The target is the DNA polymerase beta domain protein region from Natranaerobiales.

Target sequence: MEVKKICEILSDYFSKEEKVACVYLFGSTVNDDVKKNNDIDVAILFEENCSSFNRFDKRLEYASKLEDIFQKEVDVVNLESCDLYFIRQVMLNNILVLEKNRDRRVSFEVKQRKLFFDMKHLYDRYYDQMLKRLERGEEDG

Starting antibody Fv, numbered sequentially along each chain: VH: QVQLVESGGGVVQPGRSLRLSCAASGFPIRAVNTHWVRQTPDRGLEWVAIIEGTTGDKFYADSVKGRFTISRDNYKNTLYLQMNSLRAEDTAVYFCARRNTSLPFSRHFAYWGQGTLVTVSS VL: DIQMTQSPSTLSASVGDRVTITCRASQSIRHHLAWYQQKPGKAPKLLIYKRSNLQTGVPSRFSGSGSGTEFTLTISGLQPDDFVTYYCLQYNSGYTFGQGTKVEIK

Predicted structure:
């Protein structure tokens, strides 16, 4: 199934979902144009007023329903509950399938990008400290 | 090189409190979801708690909810488990764990510490 | 809440044997299953994730299969280091481990 058709089906399906702020397609399906039966990987950003319980139940419901529609494995994640590295991986290579709340999406993405670069700065400094220890040869142990 | 090292285990009486630490190295702890998992001979492995890296949101197994608190110190790069109102059934080896961040959709545990033993007995 | 039932609890075998360990979920976990190996006094070691994906550095004699509610770990040609305990983990909804299977030398 072509990526364009996958996006159309996802957009139609989620257009009715009131608590969904936006939907991303990501993973191997974005880059791999249908040679193998790759899993369909879907990330959802929920509205801020959606309770943790409702987001949890809806994620599982969406995965089950979409597997019935696509006749292949579908993974659905609550993007906001993912860790920083996973969110960054999604943001670097995705298709924005549906945007029902632009302000929510933009605010989320700006915050996540800032957090990622803040953590990258700390990581680079930690790596530098490790190199200084290796130069001294005394800090192992 | 990801490393997780637990400490703070020991022998305590029922009803008392204990705080476990998990020193993380090779990654910023705020960037990753981190978990506590415990193991007993009779119940095997049991997930205990998660703190989400980006949101700081915390979730607990029903068996510990209300008694245990997961937390972290980003400056010390350390994960904590505060265990209050301890019971004999909380006796276990406690591990901290995290996923492999190089794998998409890998919510399972790929990196583990060595564990720290907590014994709750009168 | 998803329960995981692992069988057998104990399995006796010889070096070179092919063995199969089964995990059954109380409801569908789709493909979100991992297998772990645990040596005495050590933390669990990841073998397989997403039901059948071999973790880097794990020998190819380990393989996984299944879907929905029933999953298997197969070890083709047991080696001396394989006589330890194995656990499955579902990570579809929360996290639930099977109770373990100890593989013992016959």
């Amino acid at each position: 199934m072509e990526v364009k058709k996958i996006c159309e089906i996802l957009s139609d399906y989620f257009s009715k979902e009131e608590k969904v702020a936006c939907v991303y397609l990501f993973g191997s399906t974005v880059n791999d144009d249908v040679k193998k039966n790759n899993d369909i990987d879907v990330a959802i950003l929920f509205e801020e007023n959606c309770s943790s319980f409702n987001r949890f139940d809806k994620r599982l419901e969406y995965a089950s329903k979409l597997e019935d529609i696509f006749q292949k494995e579908v993974d659905v994640v609550n993007l906001e509950s993912c860790d920083l590295y996973f969110i960054r991986q999604v943001m670097l290579n995705n298709i924005l399938v549906l945007e029902k709340n632009r302000d929510r999406r933009v605010s989320f993405e700006v915050k996540q990008r800032k957090l990622f670069f803040d953590m990258k700065h700390l990581y680079d400094r930690y790596y530098d400290q490790m190199l200084k220890r290796l130069e001294r040869g005394e800090e192992d142990g | 090189q990801v490393q997780l090292v637990e400490s703070g285990g020991g022998v305590v009486q029922p009803g008392r409190s204990l705080r476990l630490s998990c020193a993380a190295s090779g990654f910023p702890i705020r960037a990753v979801n981190t978990h506590w998992v415990r193991q007993t001979p009779d119940r095997g492995l049991e997930w205990v708690a998660i703190i989400e890296g980006t949101t700081g949101d915390k979730f607990y197994a029903d068996s510990v909810k209300g008694r245990f608190t997961i937390s972290r110190d980003n400056y010390k790069n350390t994960l904590y488990l505060q265990m209050n109102s301890l019971r004999a059934e909380d006796t276990a080896v406690y591990f901290c764990a995290r996923r492999n961040t190089s794998l998409p959709f890998s919510r399972h545990f790929a990196y583990w510490g060595q564990g720290t033993l907590v014994t709750v007995s009168s | 809440d998803i329960q995981m039932t692992q069988s057998p609890s104990t399995l006796s075998a010889s070096v070179g044997d092919r063995v199969t360990i089964t995990c059954r979920a109380s409801q569908s976990i789709r493909h979100h299953l991992a297998w772990y190996q645990q040596k005495p006094g050590k933390a669990p070691k990841l073998l397989i994730y997403k039901r059948s994906n071999l973790q880097t550095g794990v020998p190819s004699r380990f393989s996984g299969s299944g879907s929905g509610t029933e999953f298997t770990l197969t070890i083709s040609g047991l080696q001396p280091d394989d006589f330890v305990t194995y656990y499955c983990l579902q990570y579809n909804s929360g996290y639930t481990f099977g109770q373990g299977t100890k593989v013992e030398i016959k």

All structures here are computed, and the effect of each swap is inferred from those predictions rather than measured.

The first variant puts tyrosine in place of VH Arg30 and threonine in place of VH Ala31, both in CDR-H1, and tyrosine in place of VH Ser102 in CDR-H3. It is predicted to weaken binding. VH Tyr30 still rests on target Met119, and VH Thr31 keeps its backbone hydrogen bond to target Leu84. Nearby, however, VH Val32 leaves target Tyr85 and VH Thr54 loses a hydrogen bond to the backbone of target Cys82. No single swap can yet be blamed.

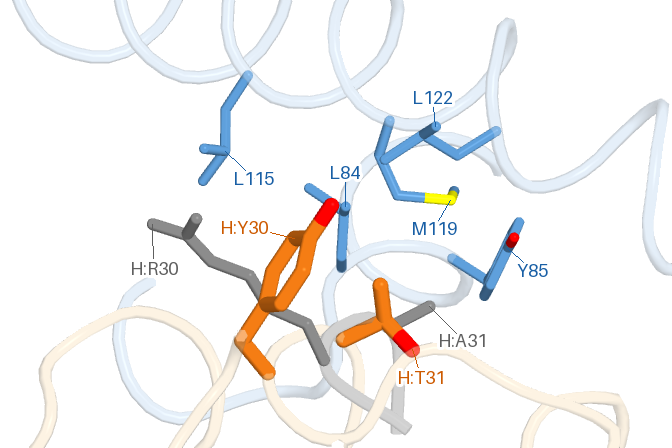
Threonine for VH Ala31 and tyrosine for VH Arg30 near target Leu84, Tyr85 and Met119, with old side chains gray, new ones orange and target residues blue. Throughout, dashed lines are the polar contacts of just the one model drawn; the text counts only contacts that most of the models share.

Asparagine in place of VH Arg30, with histidine in place of VH Phe105 in CDR-H3, comes out behind in the prediction. The contact with target Met119 survives. VH Phe105, though, lies against target Phe26, Val77 and Phe86, as well as Asp41 and Asp75, and histidine only grazes part of this patch. A smaller, more polar ring probably covers the hydrophobic side chains less well.

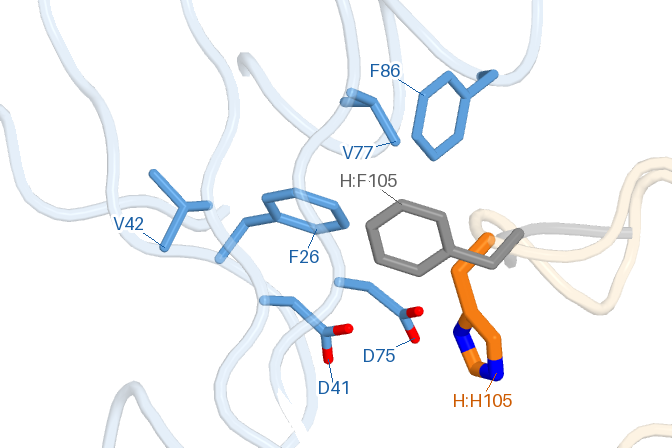
Histidine for VH Phe105, with target Phe26, Val77 and Phe86.

Next come glutamine in place of VH Phe105, threonine in place of VL Arg30 in CDR-L1, and valine in place of VL Arg51 in CDR-L2. Together they are predicted to impair binding severely. Glutamine hydrogen-bonds to target Asp41 but lets go of target Val77 and Phe86. Removing the arginines breaks salt bridges to target Glu67, Asp75 and Glu73, so hydrophobic contact and charge pairing suffer at once.

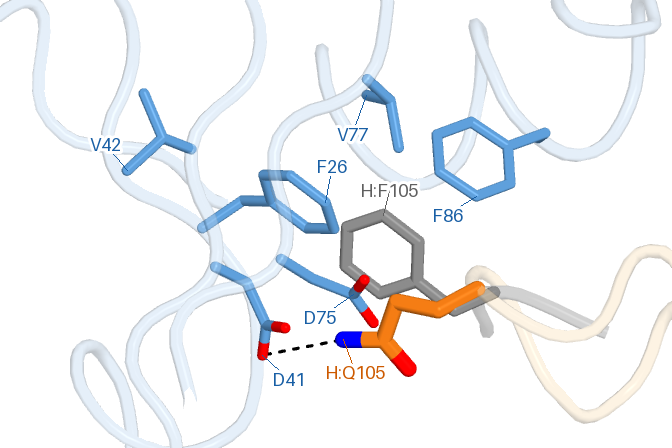
Glutamine for VH Phe105, with target Phe26, Asp41, Val77 and Phe86.

Isoleucine in place of VH Val32 and serine in place of VH Asn33, both in CDR-H1, join leucine in place of VH Phe59 in CDR-H2. The set is predicted to be harmful. Isoleucine keeps target Tyr85 and adds Asp83, while serine trades a hydrogen bond to the backbone of target Ser81 for bonds to Asp83. Leucine loses a faint contact with target Ser52. CDR-H2 also loosens around target Glu80 and Ser81, which may outweigh the gains.

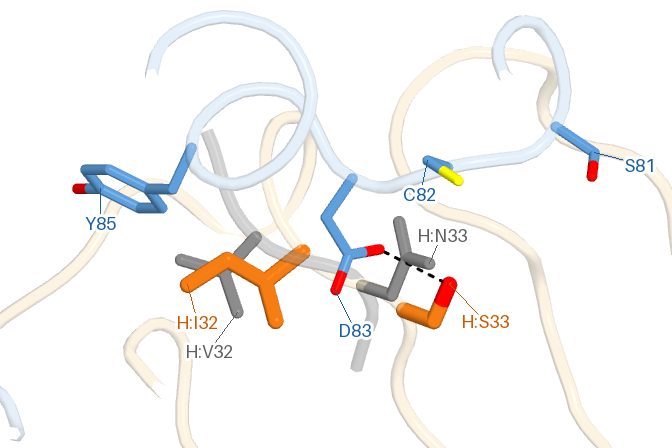
Isoleucine for VH Val32 and serine for VH Asn33, with target Ser81, Asp83 and Tyr85.

Tyrosine in place of VH Arg30, this time alone, is predicted to be harmless, though no improvement. The ring stays on target Met119 and adds Leu84. Arginine has no salt bridge to lose here, so either side chain may simply supply a nonpolar surface. The first variant's setback therefore probably involves its other swaps.

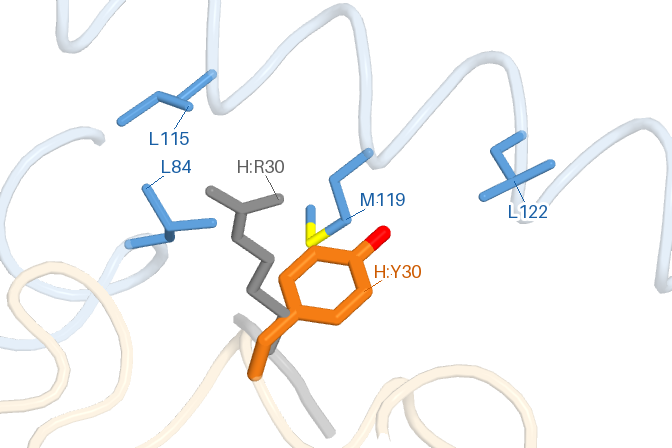
Tyrosine for VH Arg30, with target Leu84 and Met119.

With tyrosine in place of VH Phe59, aspartate in place of VH Phe105 and arginine in place of VL Lys50 in CDR-L2, predicted binding weakens. The arginine extends lysine's salt bridge with target Asp39 to Glu73 and Asp75, and the tyrosine makes no lasting contact. Aspartate is the likeliest culprit, since it abandons the hydrophobic patch and brings a negative charge close to target Asp75.

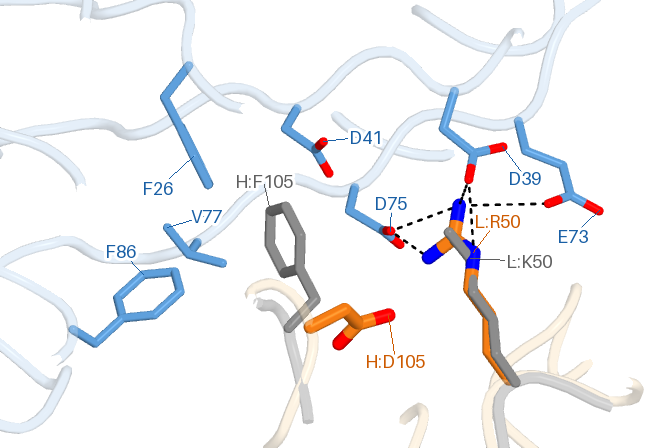
Aspartate for VH Phe105 and arginine for VL Lys50, with target Asp39, Glu73, Asp75 and Phe86.

Another variant has proline in place of VH Ala31, serine in place of VL Lys50 and phenylalanine in place of VL Arg51. It comes out about level in the prediction, and the parent sequence stays. Proline preserves the backbone bond to target Leu84 and adds Met119, while VH Phe105 shifts toward target Gln89 and Val90. The CDR-L2 salt bridges to target Asp39 and Glu73 vanish, so they are either dispensable or offset by these gains.

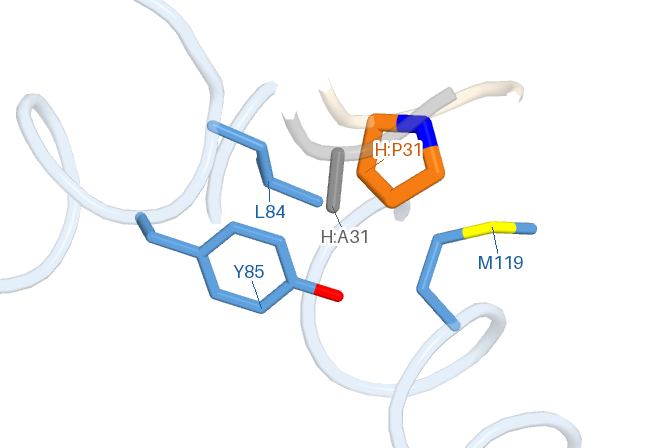
Proline for VH Ala31, with target Leu84, Tyr85 and Met119.

Histidine in place of VH Ala31, on its own, is predicted to impair binding. It keeps the backbone bond to target Leu84 and reaches Met119, but loses Tyr85. VH Arg30 also leaves target Met119, and VH Thr54 loses its hold on target Glu80 and Leu84. The bulkier ring seems to unsettle its neighbours.

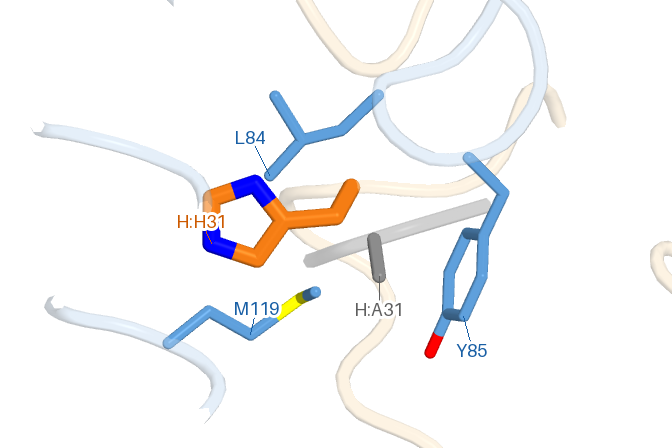
Histidine for VH Ala31, with target Leu84, Tyr85 and Met119.

Alanine in place of VH Gly53, in CDR-H2, is predicted to strengthen binding, and the variant becomes the parent sequence. Glycine makes no lasting contact, whereas the added methyl group sits against target Asp83. It may fill a small gap and stiffen the loop. VH Thr54 again loses target Glu80 and Leu84, so that loss alone is unlikely to explain the histidine result.

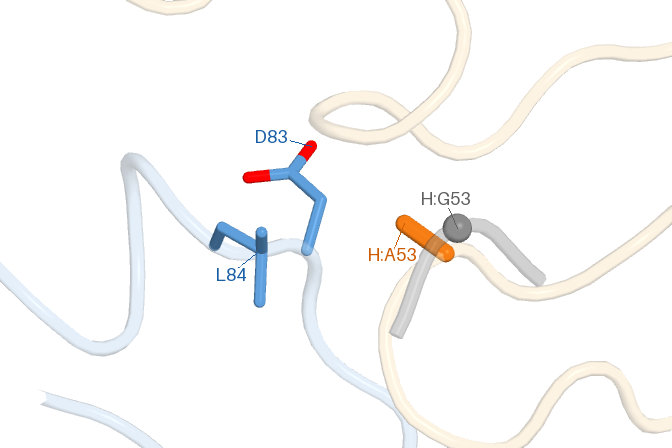
Alanine for VH Gly53, with target Asp83 and Leu84.

Leucine in place of VL His32 in CDR-L1, with alanine in place of VL Ser93 in CDR-L3, comes out ahead in the prediction, and both are carried forward. Leucine gives up a hydrogen bond to target Asp75. Alanine lies against target Leu60, a suitably nonpolar partner, where serine touched Phe56. VH Phe105 also gains target Gln89 and Val90. Better hydrophobic contact is a plausible cause, but the credit belongs to the pair.

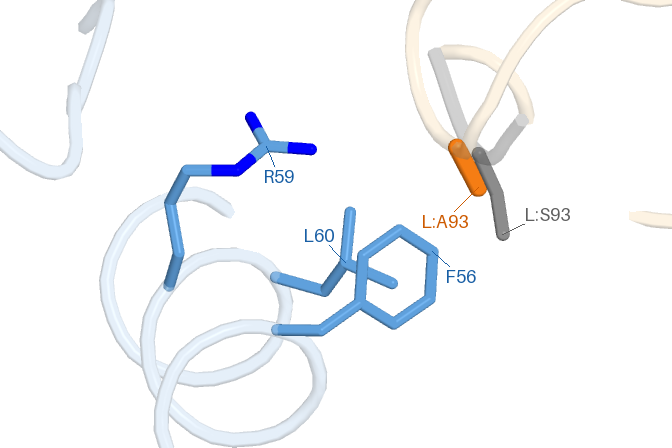
Alanine for VL Ser93, with target Phe56 and Leu60.

Tyrosine in place of VH Ala31, arginine in place of VH Glu52 in CDR-H2, and threonine in place of VH Phe59 are together predicted to weaken binding. The tyrosine reaches widely, to target Phe116, Tyr123 and Met130. But arginine loses glutamate's hydrogen bond to target Ser81, and threonine does not reach target Ser52. More contact at one position does not guarantee a better interface overall.

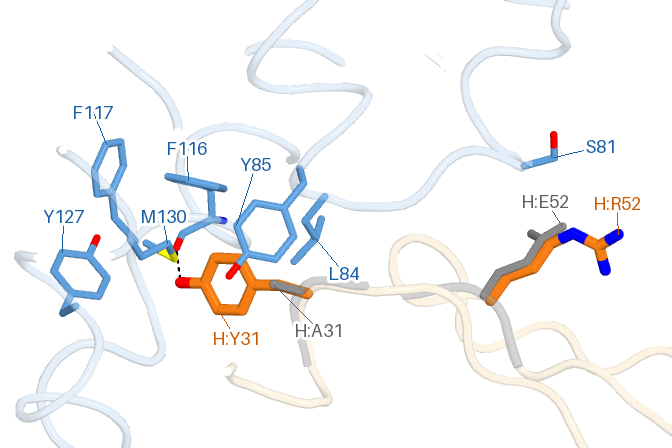
Tyrosine for VH Ala31 and arginine for VH Glu52, with target Ser81, Tyr85, Phe116 and Met130.

Arginine in place of VH Glu52 returns, alongside phenylalanine in place of VH Pro28 in CDR-H1 and isoleucine in place of VH Arg99 in CDR-H3. This variant falls far behind in the prediction. Phenylalanine adds target Tyr127 and Met130, but the hydrogen bond to target Ser81 goes again, as does the salt bridge from VH Arg99 to target Asp83. The antibody shifts, and VH Phe105 leaves target Phe86, Gln89 and Val90. The lost polar bonds may help hold it in position.

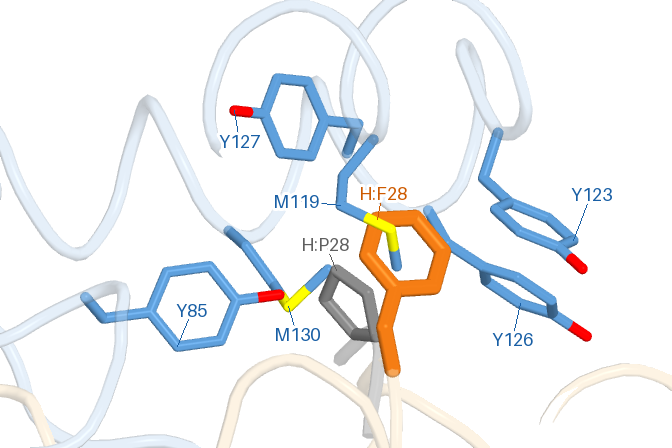
Phenylalanine for VH Pro28, with target Met119, Tyr123, Tyr127 and Met130.

Methionine in place of VH Val32, serine in place of VH Thr54 in CDR-H2, and aspartate in place of VH Asn100 in CDR-H3 are predicted to improve binding. All three enter the parent sequence. The longer, flexible methionine spans target Tyr85 and Asp83. Serine gives up threonine's contacts with target Cys82 and Ile87 and hydrogen-bonds to Gln112. Position 100 has no steady contact before or after. Isoleucine at VH 32 made the same contacts in a variant that fared worse, so methionine's reach alone does not explain the gain.

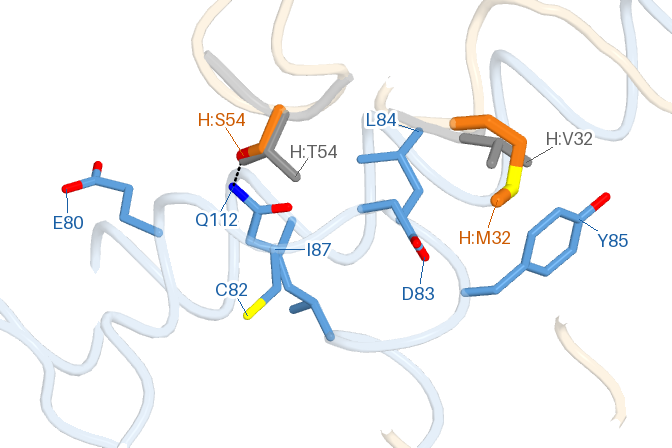
Serine for VH Thr54 and methionine for VH Val32, with target Asp83, Tyr85 and Gln112.

Arginine in place of VH Ala53, glutamine in place of VH Phe105 and lysine in place of VH Arg107 in CDR-H3 are predicted to be very harmful. The new arginine hydrogen-bonds to target Cys82 and Gln112, while VH Ser54 loses its own bond to Gln112. Lysine no longer sits near the like charge of target Arg59, which should if anything help. Glutamine retains target Phe86 but drops Phe26, Gly27, Gln89 and Val90, again suggesting that the phenyl ring matters.

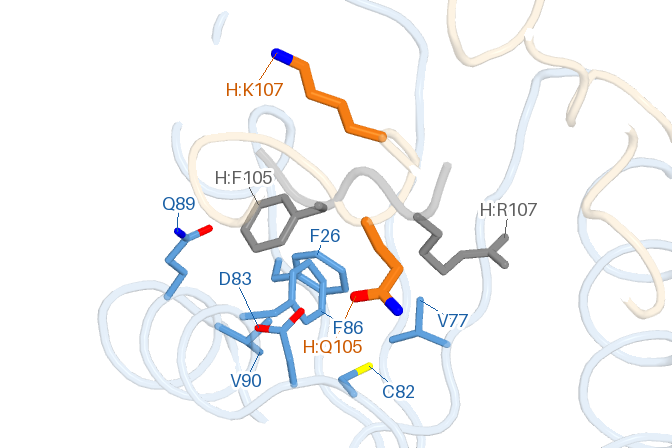
Glutamine for VH Phe105 and lysine for VH Arg107, with target Phe26, Phe86, Gln89 and Val90.

Serine in place of VH Pro28, with valine in place of VL Leu32, leaves predicted binding essentially unchanged, and neither is kept. Serine still meets target Met119 and Tyr123, and valine loses only a faint contact with target Asp75. The bond from VH Glu52 to target Ser81 also disappears, so it may not be essential by itself.

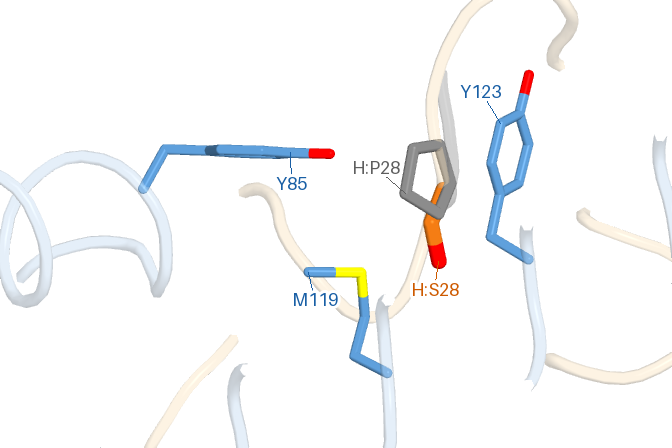
Serine for VH Pro28, with target Tyr85, Met119 and Tyr123.

The best design carries VH Met32, Ala53, Ser54 and Asp100 with VL Leu32 and Ala93. It comes out far ahead of the starting antibody in the prediction, with a confidently modelled interface.

Final sequence: VH: QVQLVESGGGVVQPGRSLRLSCAASGFPIRAMNTHWVRQTPDRGLEWVAIIEASTGDKFYADSVKGRFTISRDNYKNTLYLQMNSLRAEDTAVYFCARRDTSLPFSRHFAYWGQGTLVTVSS VL: DIQMTQSPSTLSASVGDRVTITCRASQSIRHLLAWYQQKPGKAPKLLIYKRSNLQTGVPSRFSGSGSGTEFTLTISGLQPDDFVTYYCLQYNAGYTFGQGTKVEIK

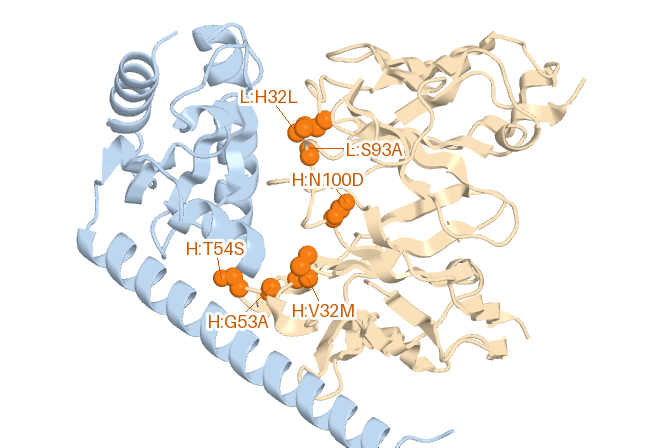
The whole final complex, with the target pale blue, the binder pale orange and side chains that differ from the start as orange spheres.

The predictions favor a binder that covers the target's hydrophobic patch around Phe26, Phe86 and Val90 with phenylalanine at VH 105. Every variant with a polar or charged residue there falls behind, although each carries other swaps. Around target Ser81 to Tyr85, they favor a compact residue at VH 31, bonded through its backbone to Leu84, and alanine at VH 53 against Asp83, the one gain traced to a single swap. Arginine at VH 99 supplies the countercharge to target Asp83, and glutamate at VH 52 appears preferable to arginine. VH Met32 and Ser54 are favored as part of a group.

On the VL side, the predictions favor keeping Arg30 opposite target Glu67, and they support Ala93 against target Leu60 when paired with VL Leu32. The CDR-L2 charges seem more negotiable, as do VH 28 and 30. The changes to avoid are large rings at VH 31, a negative charge beside target Asp75, and any gain in peripheral contact that costs the phenyl ring at VH 105 or the salt bridge to target Asp83.